Our target is a transposase IS200-like domain-containing protein from Planctomycetota.

Here is its sequence: MPSLHRKQVKRYDIPGDVRFLTFSCFQRLPLLSRDRTRIFLVEAIERCRSLRPFELWGYVIMPEHVHLIILPGKSMLVAEILKTIKVSTSKRAITWLHQNAPDFLHCLEDLQPNGSGTYRFWQRGGGYDRNLRSTRDVHEKLSYIHENPVRRGLVLKAEDWKWSSALAWQTGIDEPLRIDRENVPRLDE

And here is the starting minibinder: MTNEELIVELKKLEKQLKKTMKEYYATDSKEEKEELKRKAWRKMPKVVKLLQIAQRNYREGDHSEELDIVLESAMRVVKKIIVEALPQ

Modelled complex:
């Protein structure tokens, strides 16, 4: 066998393309505080996953921001995944606000001269994107995102926050989003 | 708009919004609660725009510790109103 035998050198104990993603609502407004916009986001994630396959390892929808832990499918670009999710969510949310709360829509107006007449649901920029390089790192980030609602005082126990993967990780109950928990490497011990 | 002017306006609007929300929690009347929510909603676009201007001034190097404190306080009220007042 050549010294290059299939990976005698294990650089990673998880797939090397696992990403921890964070993106925020425009001006950190709590635009994800109602089930309607949370459902728009959940449906955008599901539609995106069917069109641009990725594994969803964990998530939390906070009132002002979102964390995702994903493994993109082969040849899938994280930037395109995020764009698809964000554009789909914002179009539905802005349309709903235009029809049902037009006075609030002025809060979402982009003050930039080039954006005159444009409304934003999401903060400008791509957000935060970090590769996760070890099983321990993945589980640390899962704990971090699942505890976020507790640290913010939204719930007493992580599994009580319906808008995260905490309950799915604890019990296998996949609501509102199915996660690919079985594909996530286990911590030894 | 200067940070001093922003501080004055944000404090004024925060006080008005807090008063409206205090009345909102004090009443059991469904009709009065809806009216108070609409009253708070009508002021929200101005408050949020002032917050955006203040954040822009900060990014452009015009720092003020007093403005930071006022922004944090105002944002807490804004968050409460959005959570309470947004329709399902």
């Amino acid at each position: 066998m050549p010294s290059l035998h299939r990976k005698q050198v294990k650089r990673y104990d998880i797939p090397g393309d696992v990403r921890f993603l964070t993106f925020s609502c425009f001006q950190r407004l709590p635009l994800l505080s109602r089930d309607r916009t949370r459902i728009f986001l959940v449906e955008a994630i599901e539609r995106c996953r069917s069109l641009r396959p990725f594994e969803l390892w964990g998530y939390v929808i906070m009132p002002e921001h979102v964390h995702l832990i994903i493994l993109p499918g082969k040849s899938m670009l994280v930037a395109e995944i995020l764009k698809t999710i964000k554009v789909s969510t914002s179009k539905r949310a802005i349309t709903w606000l235009h029809q049902n709360a037009p006075d609030f829509l002025h809060c979402l107006e982009d003050l930039q001269p080039n954006g005159s007449g444009t409304y934003r649901f999401w903060q400008r920029g791509g957000g935060y994107d970090r590769n996760l390089r070890s099983t321990r790192d993945v589980h640390e980030k899962l704990s971090y995102i699942h505890e976020n609602p507790v640290r913010r005082g939204l719930v007493l126990k992580a599994e009580d926050w319906k808008w995260s993967s905490a309950l799915a990780w604890q019990t296998g109950i996949d609501e509102p989003l199915r996660i690919d928990r079985e594909n996530v490497p286990r911590l030894d011990e | 708009m200067t940070n001093e002017e922003l501080i004055v306006e944000l404090k004024k609007l925060e006080k008005q919004l807090k008063k409206t929300m205090k009345e909102y929690y004090a009443t059991d009347s469904k009709e009065e609660k809806e009216e108070l929510k609409r009253k708070a909603w009508r002021k929200m676009p101005k408050v949020v725009k002032l917050l955006q201007i203040a954040q822009r001034n900060y990014r452009e190097g015009d720092h003020s510790e007093e403005l930071d404190i006022v922004l944090e306080s105002a944002m807490r009220v804004v968050k409460k109103i959005i959570v309470e007042a947004l329709p399902q």

Every structure and binding outcome that follows is a computational prediction, and none has been measured.

We begin with p.Gln55Met, in the binder's second helix, and the predicted effect on binding is unfavorable compared with the start. Glutamine here hydrogen-bonds to the target's Gln27. Methionine has a similar reach but no amide, so losing that bond is a plausible cause, although the variant cannot be placed reliably on the target.

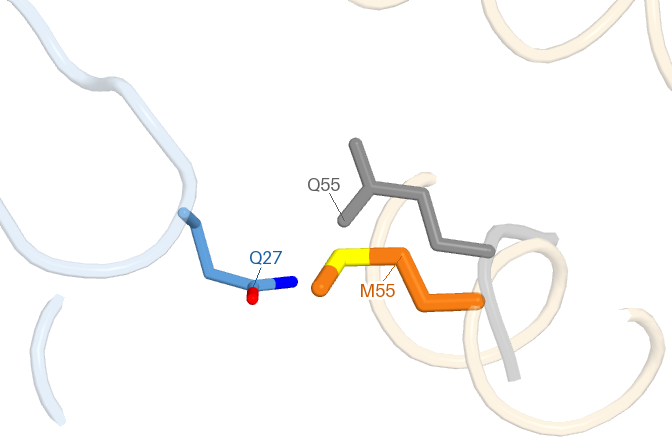
Here p.Gln55Met is overlaid on the earlier pose beside target Gln27, with the old side chain gray, the new one orange and the target blue. Throughout, dashed lines are the polar contacts of just the one model drawn; only those that persist from model to model count as bonds in the text.

Next comes p.Ile82Glu, in the third helix, giving a far weaker predicted binder than the best design so far. Isoleucine rests against the target's Pro30 and Phe104. The variant's pose is uncertain, but burying a charge against such nonpolar rings is likely to be costly.

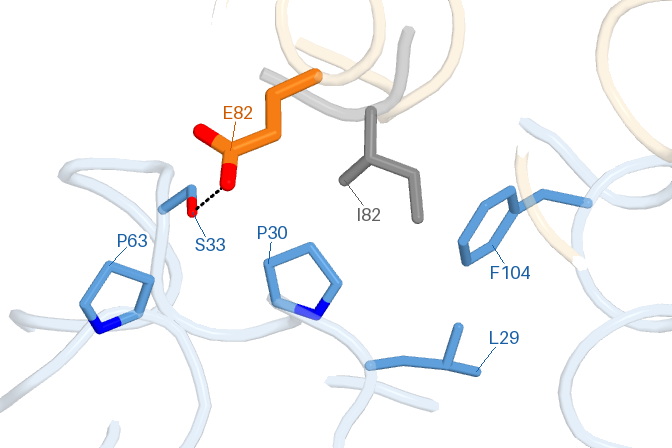
We see p.Ile82Glu with target Leu29, Pro30 and Phe104.

Given p.Gln52Arg, in the second helix, we expect binding to fall far short of the best design so far. Glutamine lies against the target's Gln27 and Leu111. Long, charged arginine may fit poorly there, though we have no dependable structure to check.

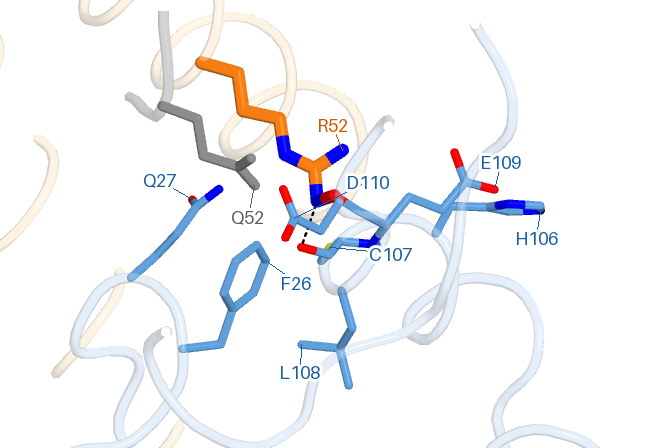
This is p.Gln52Arg, with target residues including Phe26, Gln27 and Glu109.

Here's the takeaway for p.Val83Asp, in the third helix: predicted binding holds about steady. The backbone keeps its hydrogen bond to target Arg34, and aspartate adds one to target Ser33. That addition brings no clear benefit, perhaps because it only replaces a bond to water, so we stay with the starting design.

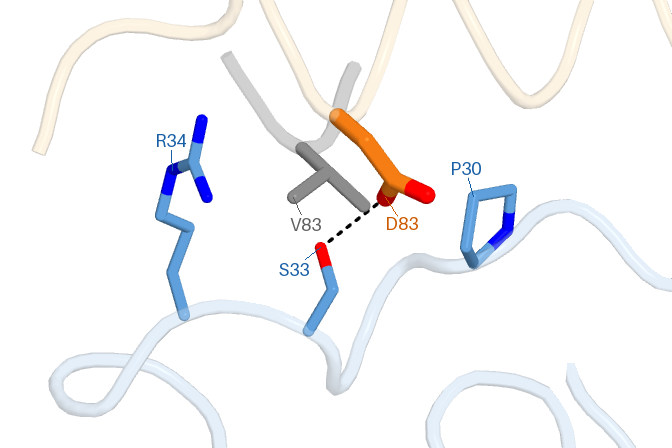
Target Pro30, Ser33 and Arg34 appear around p.Val83Asp.

The computed verdict on p.Ile82Tyr is reduced binding. We are back at the isoleucine that meets target Pro30 and Phe104, and the variant has no trustworthy pose. Tyrosine brings a broad ring with a polar tip, which may be awkward to fit where a compact, branched side chain sits.

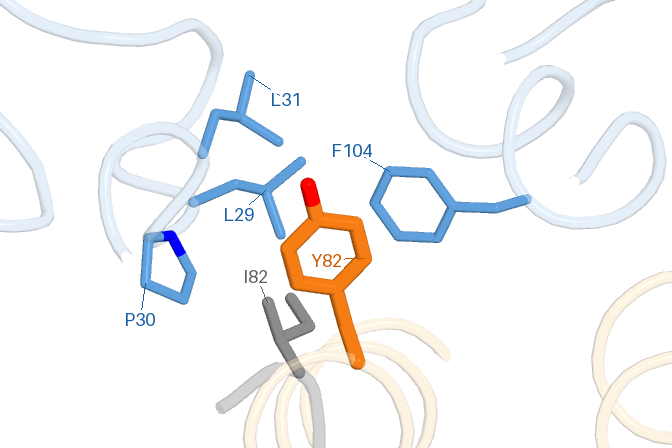
Here is p.Ile82Tyr among target Leu29, Pro30, Leu31 and Phe104.

Now look at p.Leu86Gly, in the binder's terminal loop, which greatly improves predicted binding. Leucine's side chain leans on target Arg34; glycine gives that up but keeps the backbone hydrogen bond. Next door, binder Pro87 gains a backbone bond to Arg34 and contact with target Phe104, while binder Lys49 reaches target Leu111. Glycine's small size and flexibility probably let the loop settle more closely. We carry this edit forward.

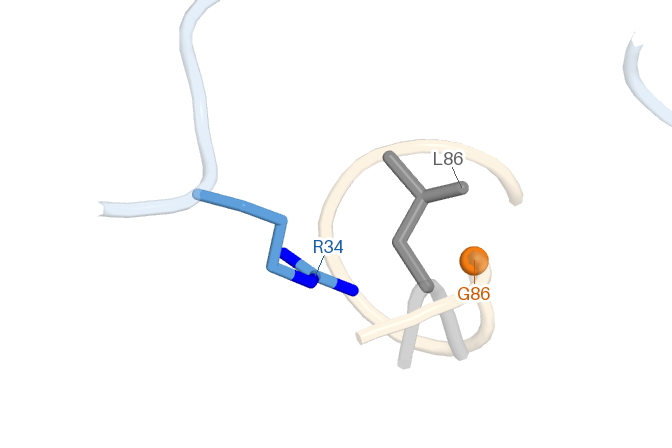
We see p.Leu86Gly beside target Arg34.

The next trial evaluates p.Gln52His, and the call on predicted binding is favorable. In the best design so far, glutamine touches target Phe26 and Gln27 and hydrogen-bonds to the backbone of target Glu109 and Leu111. Histidine keeps the packing and bonds to Gln27 instead, while binder Lys49 loses its salt bridge to Glu109. A compact, polar ring may suit this spot well enough to outweigh those losses. This edit joins Gly86 in the best design so far.

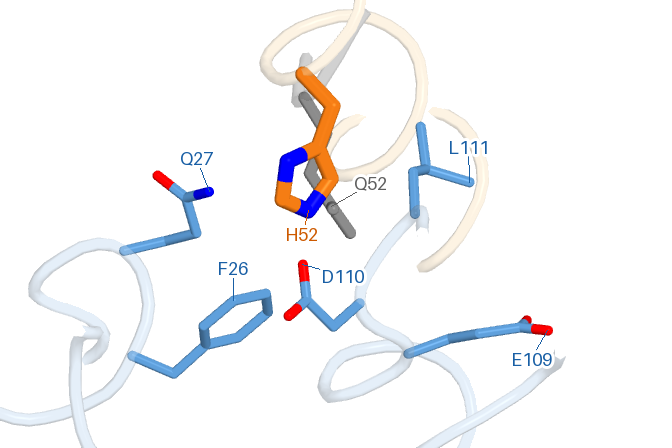
Target Phe26, Gln27, Glu109 and Leu111 are drawn with p.Gln52His.

With p.Pro87Met, in the terminal loop, we get a much weaker predicted binder than the best design so far. Proline nestles against target Trp96, Leu97, Ala101 and Phe104, with its backbone bonded to target Arg34. The variant's placement is unclear. Since methionine is also nonpolar, what goes missing may be proline's compact shape and its restraint on the backbone.

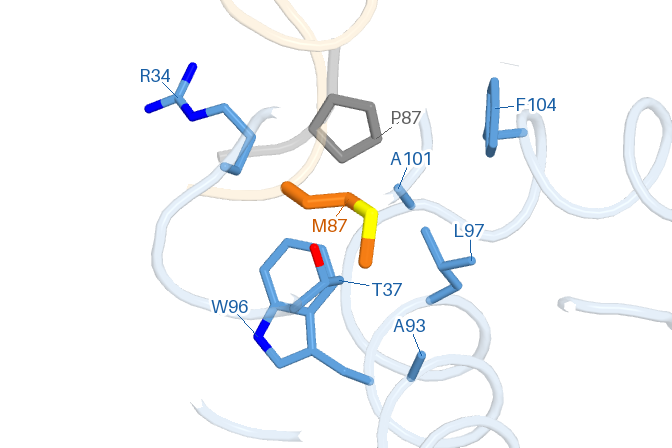
This view shows p.Pro87Met with target Arg34, Trp96, Leu97, Ala101 and Phe104.

Given p.Val83Lys, the variant is expected to bind far less well than the best design so far. Lysine preserves valine's contact with target Pro30 and its backbone bond to target Arg34, and even adds a salt bridge to target Glu64. Elsewhere, binder Leu51 loses touch with target Gln27. These contacts do not readily explain so large a drop.

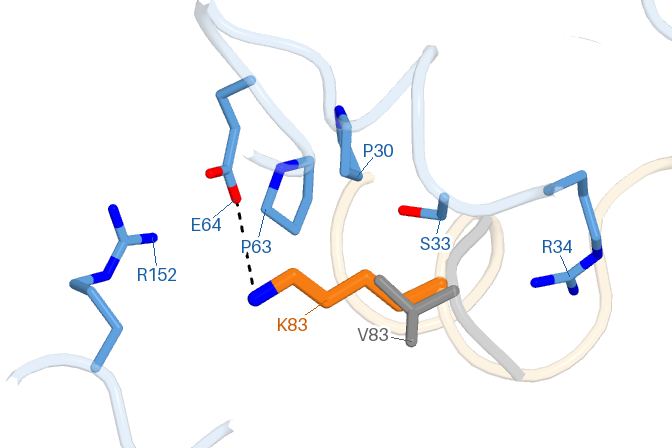
Here p.Val83Lys appears with target Pro30, Arg34, Glu64 and Arg152.

The takeaway for p.Met44Gln, in the second helix, is that modelled binding deteriorates sharply. Methionine lies against target Phe104 and Cys107. No reliable pose emerges for the variant, but glutamine is similar in length, which suggests that the trouble is a polar amide facing a nonpolar surface.

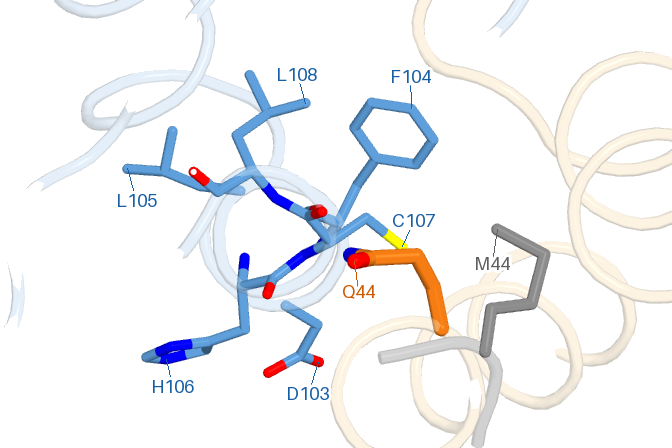
We see p.Met44Gln overlaid on the earlier pose, near target residues including Phe104 and Cys107.

The verdict on p.Gly86Glu is greatly reduced predicted binding. Glutamate retains the backbone bond to target Arg34, adds packing against it, and forms a salt bridge with target Arg36. But over in the second helix, binder Arg42 loses its packing and salt bridge with target Asp103, and binder Met44 leaves target Cys107. As with leucine, a side chain here may change how the whole binder sits.

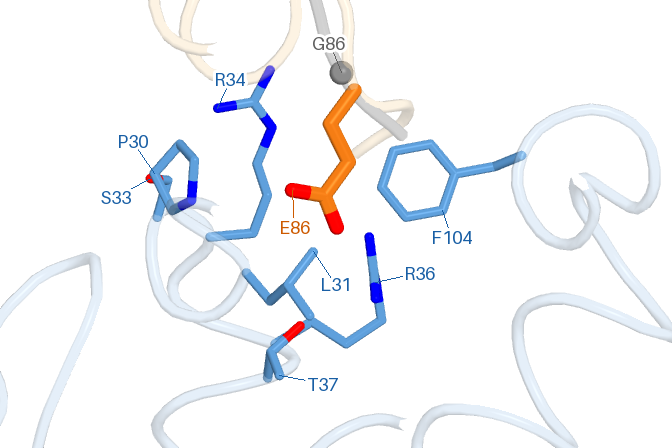
Target Arg34, Arg36 and their neighbors accompany p.Gly86Glu.

Now look at p.Ile82Gln, which severely impairs predicted binding. In the best design so far, isoleucine contacts target Leu29, Pro30 and Phe104, and its backbone bonds to target Arg34. We cannot place the variant with confidence, but the result suggests that even an uncharged polar group is a poor match for this hydrophobic patch.

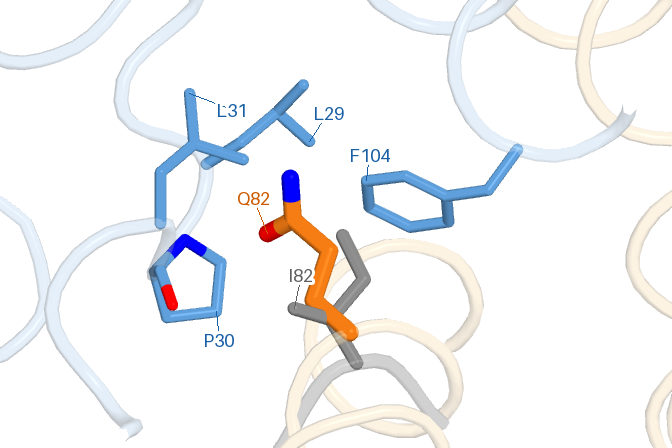
Here p.Ile82Gln is superimposed on the earlier pose, with target Leu29, Pro30, Leu31 and Phe104.

For p.Pro45Leu, in the second helix, the computed call is strongly unfavorable. Proline sits against target His106 and Cys107, whereas leucine only grazes those two and Asp103. Binder Val48 picks up Cys107, but binder Trp41 loses target Ala101, and binder Arg42 loses its packing and salt bridge with Asp103. Replacing proline may alter the shape or seating of the helix, so that a larger side chain makes poorer contact.

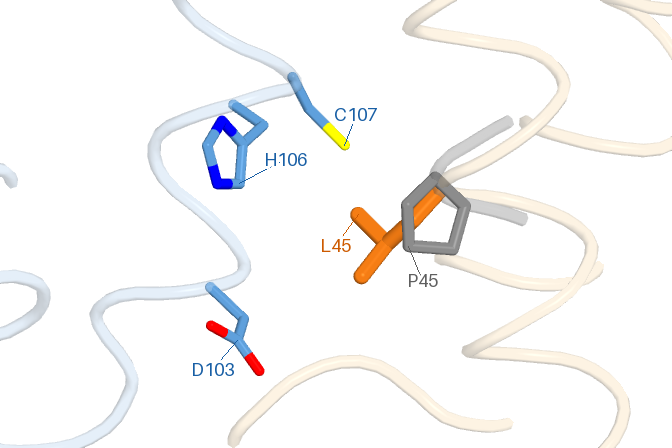
This is p.Pro45Leu, with the old binder overlaid on the new pose beside target Asp103, His106 and Cys107.

The binder with p.Lys79Met, in the third helix, is predicted to be far weaker than the best design so far. Lysine rests on target Pro30, a contact that methionine could in principle make too. In the starting design it also forms a salt bridge with target Glu64, so its charge may matter. With that bridge absent from the best design so far and the variant's pose uncertain, the cause stays open.

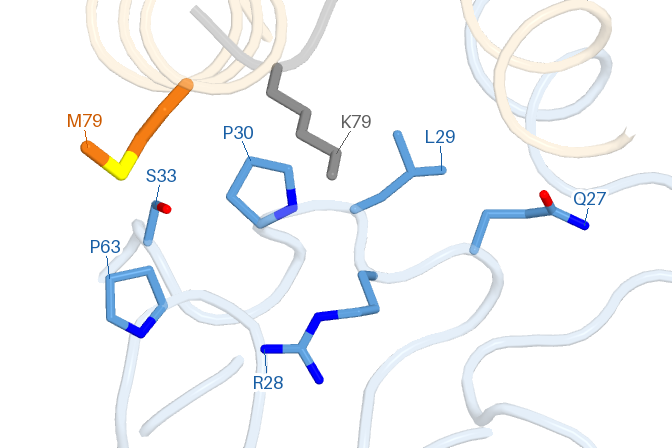
We see p.Lys79Met with target residues including Leu29, Pro30 and Pro63.

Given p.Leu51Lys, in the second helix, we expect binding roughly equal to the best design so far. Lysine keeps leucine's contact with target Gln27 and adds hydrogen bonds to its side chain and backbone. Among other gains, binder Lys49 recovers its salt bridge to target Glu109. Yet binder Ile82, Gly86 and Pro87 all lose their backbone bonds to target Arg34. The changes seem to cancel, and the edit is not kept.

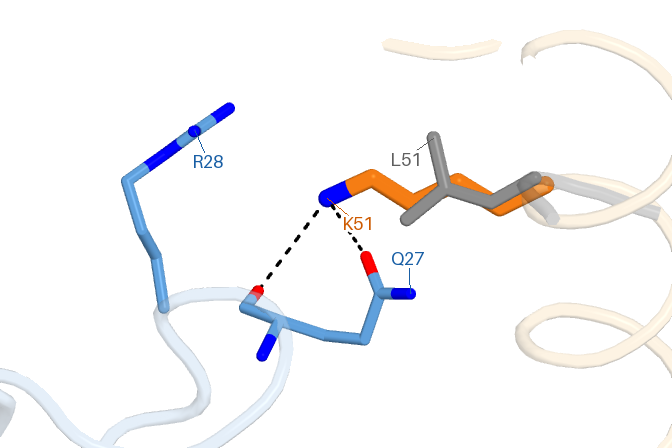
Target Gln27 and Arg28 are shown beside p.Leu51Lys.

Here's the takeaway for p.Ile82Phe: predicted binding deteriorates a great deal. Phenylalanine still meets target Pro30 and Phe104 and keeps the backbone bond to Arg34, but touches target Leu31 in place of Leu29. Although binder Val48 gains target Cys107, binder Trp41 and Arg42 come away from target Ala101 and Asp103, respectively. Being hydrophobic is apparently not enough, and the bulkier ring may displace the neighboring helix.

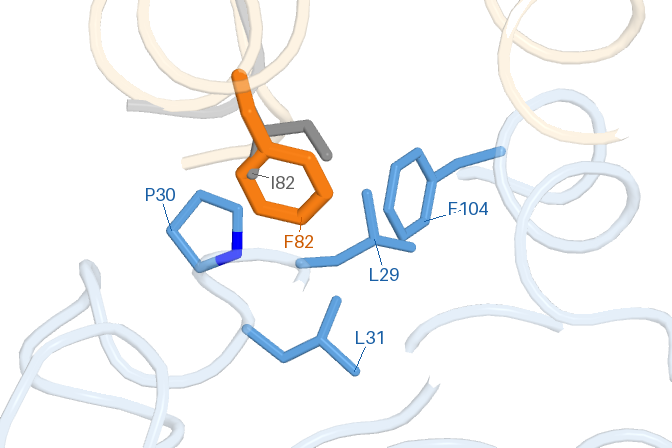
Here is p.Ile82Phe with target Leu29, Pro30, Leu31 and Phe104.

The computed verdict on p.Ala85Val, at the end of the third helix, is essentially unchanged binding. Both side chains merely brush target Arg34. Backbone bonding to that arginine shifts from binder Ile82, Gly86 and Pro87 to binder Glu84, and a little packing appears elsewhere. It looks like an even trade, and alanine stays.

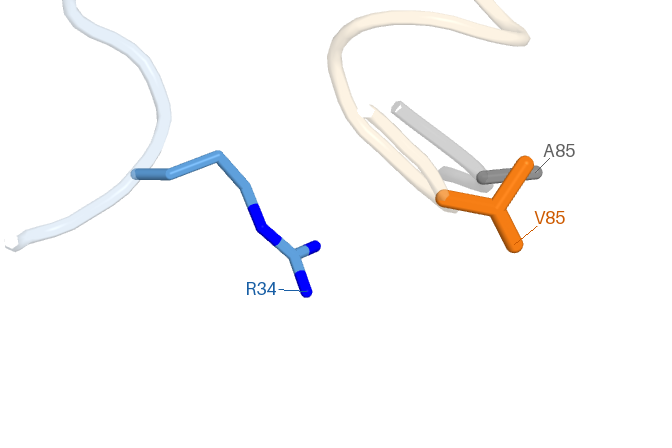
This view shows p.Ala85Val next to target Arg34.

Now look at p.Ile82Glu, this time alongside His52 and Gly86: it again severely impairs predicted binding. The variant has no dependable pose. The likely problem is as before, with a carboxylate that prefers water replacing the isoleucine that covers target Leu29, Pro30 and Phe104.

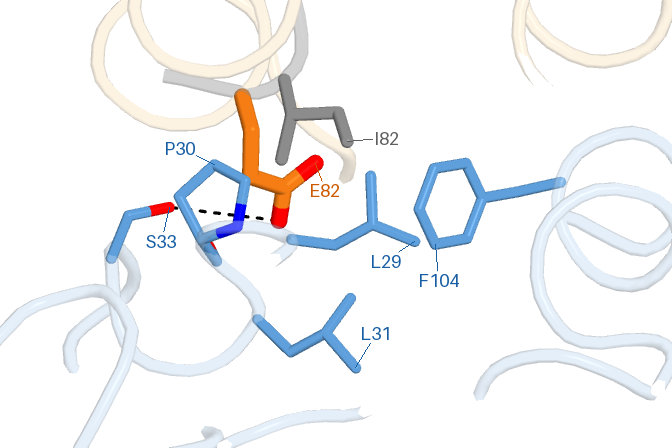
Target Leu29, Pro30, Leu31, Ser33 and Phe104 appear with p.Ile82Glu.

The best design overall therefore carries p.Gln52His and p.Leu86Gly. It is predicted to bind far better than the start, and its interface is modelled with confidence.

Here is its sequence: MTNEELIVELKKLEKQLKKTMKEYYATDSKEEKEELKRKAWRKMPKVVKLLHIAQRNYREGDHSEELDIVLESAMRVVKKIIVEAGPQ

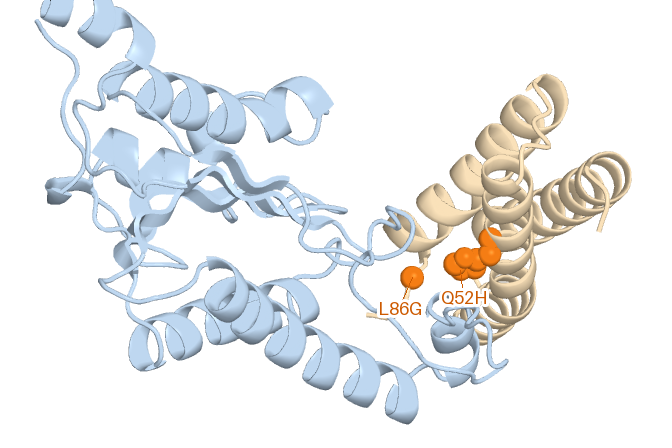
In the whole final complex, the target is pale blue and the binder pale orange, with the side chains that differ from the start as orange spheres.

So what does this target want? The predictions favor closely fitting nonpolar side chains on its hydrophobic surface. Binder Ile82 covers target Leu29, Pro30 and Phe104; binder Met44 and Pro45 together cover target Phe104, His106 and Cys107; and binder Pro87 meets the patch around target Trp96. At target Gln27, they favor hydrogen-bonding partners, the binder's His52 and Gln55. In the terminal loop they favor glycine at 86, with the binder's backbone bonding to target Arg34. They also favor keeping binder Lys79, and the salt bridge from binder Arg42 to target Asp103 may help, though no trial isolates it.

The predictions argue against charged, polar or aromatic replacements at binder position 82, glutamine at 44, arginine at 52, lysine at 83, larger side chains at 86, and swapping either proline for a longer nonpolar residue. Positions 51 and 85 look more tolerant. And a new salt bridge or hydrogen bond is no guarantee of better predicted binding, so we should always check what the rest of the interface gives up.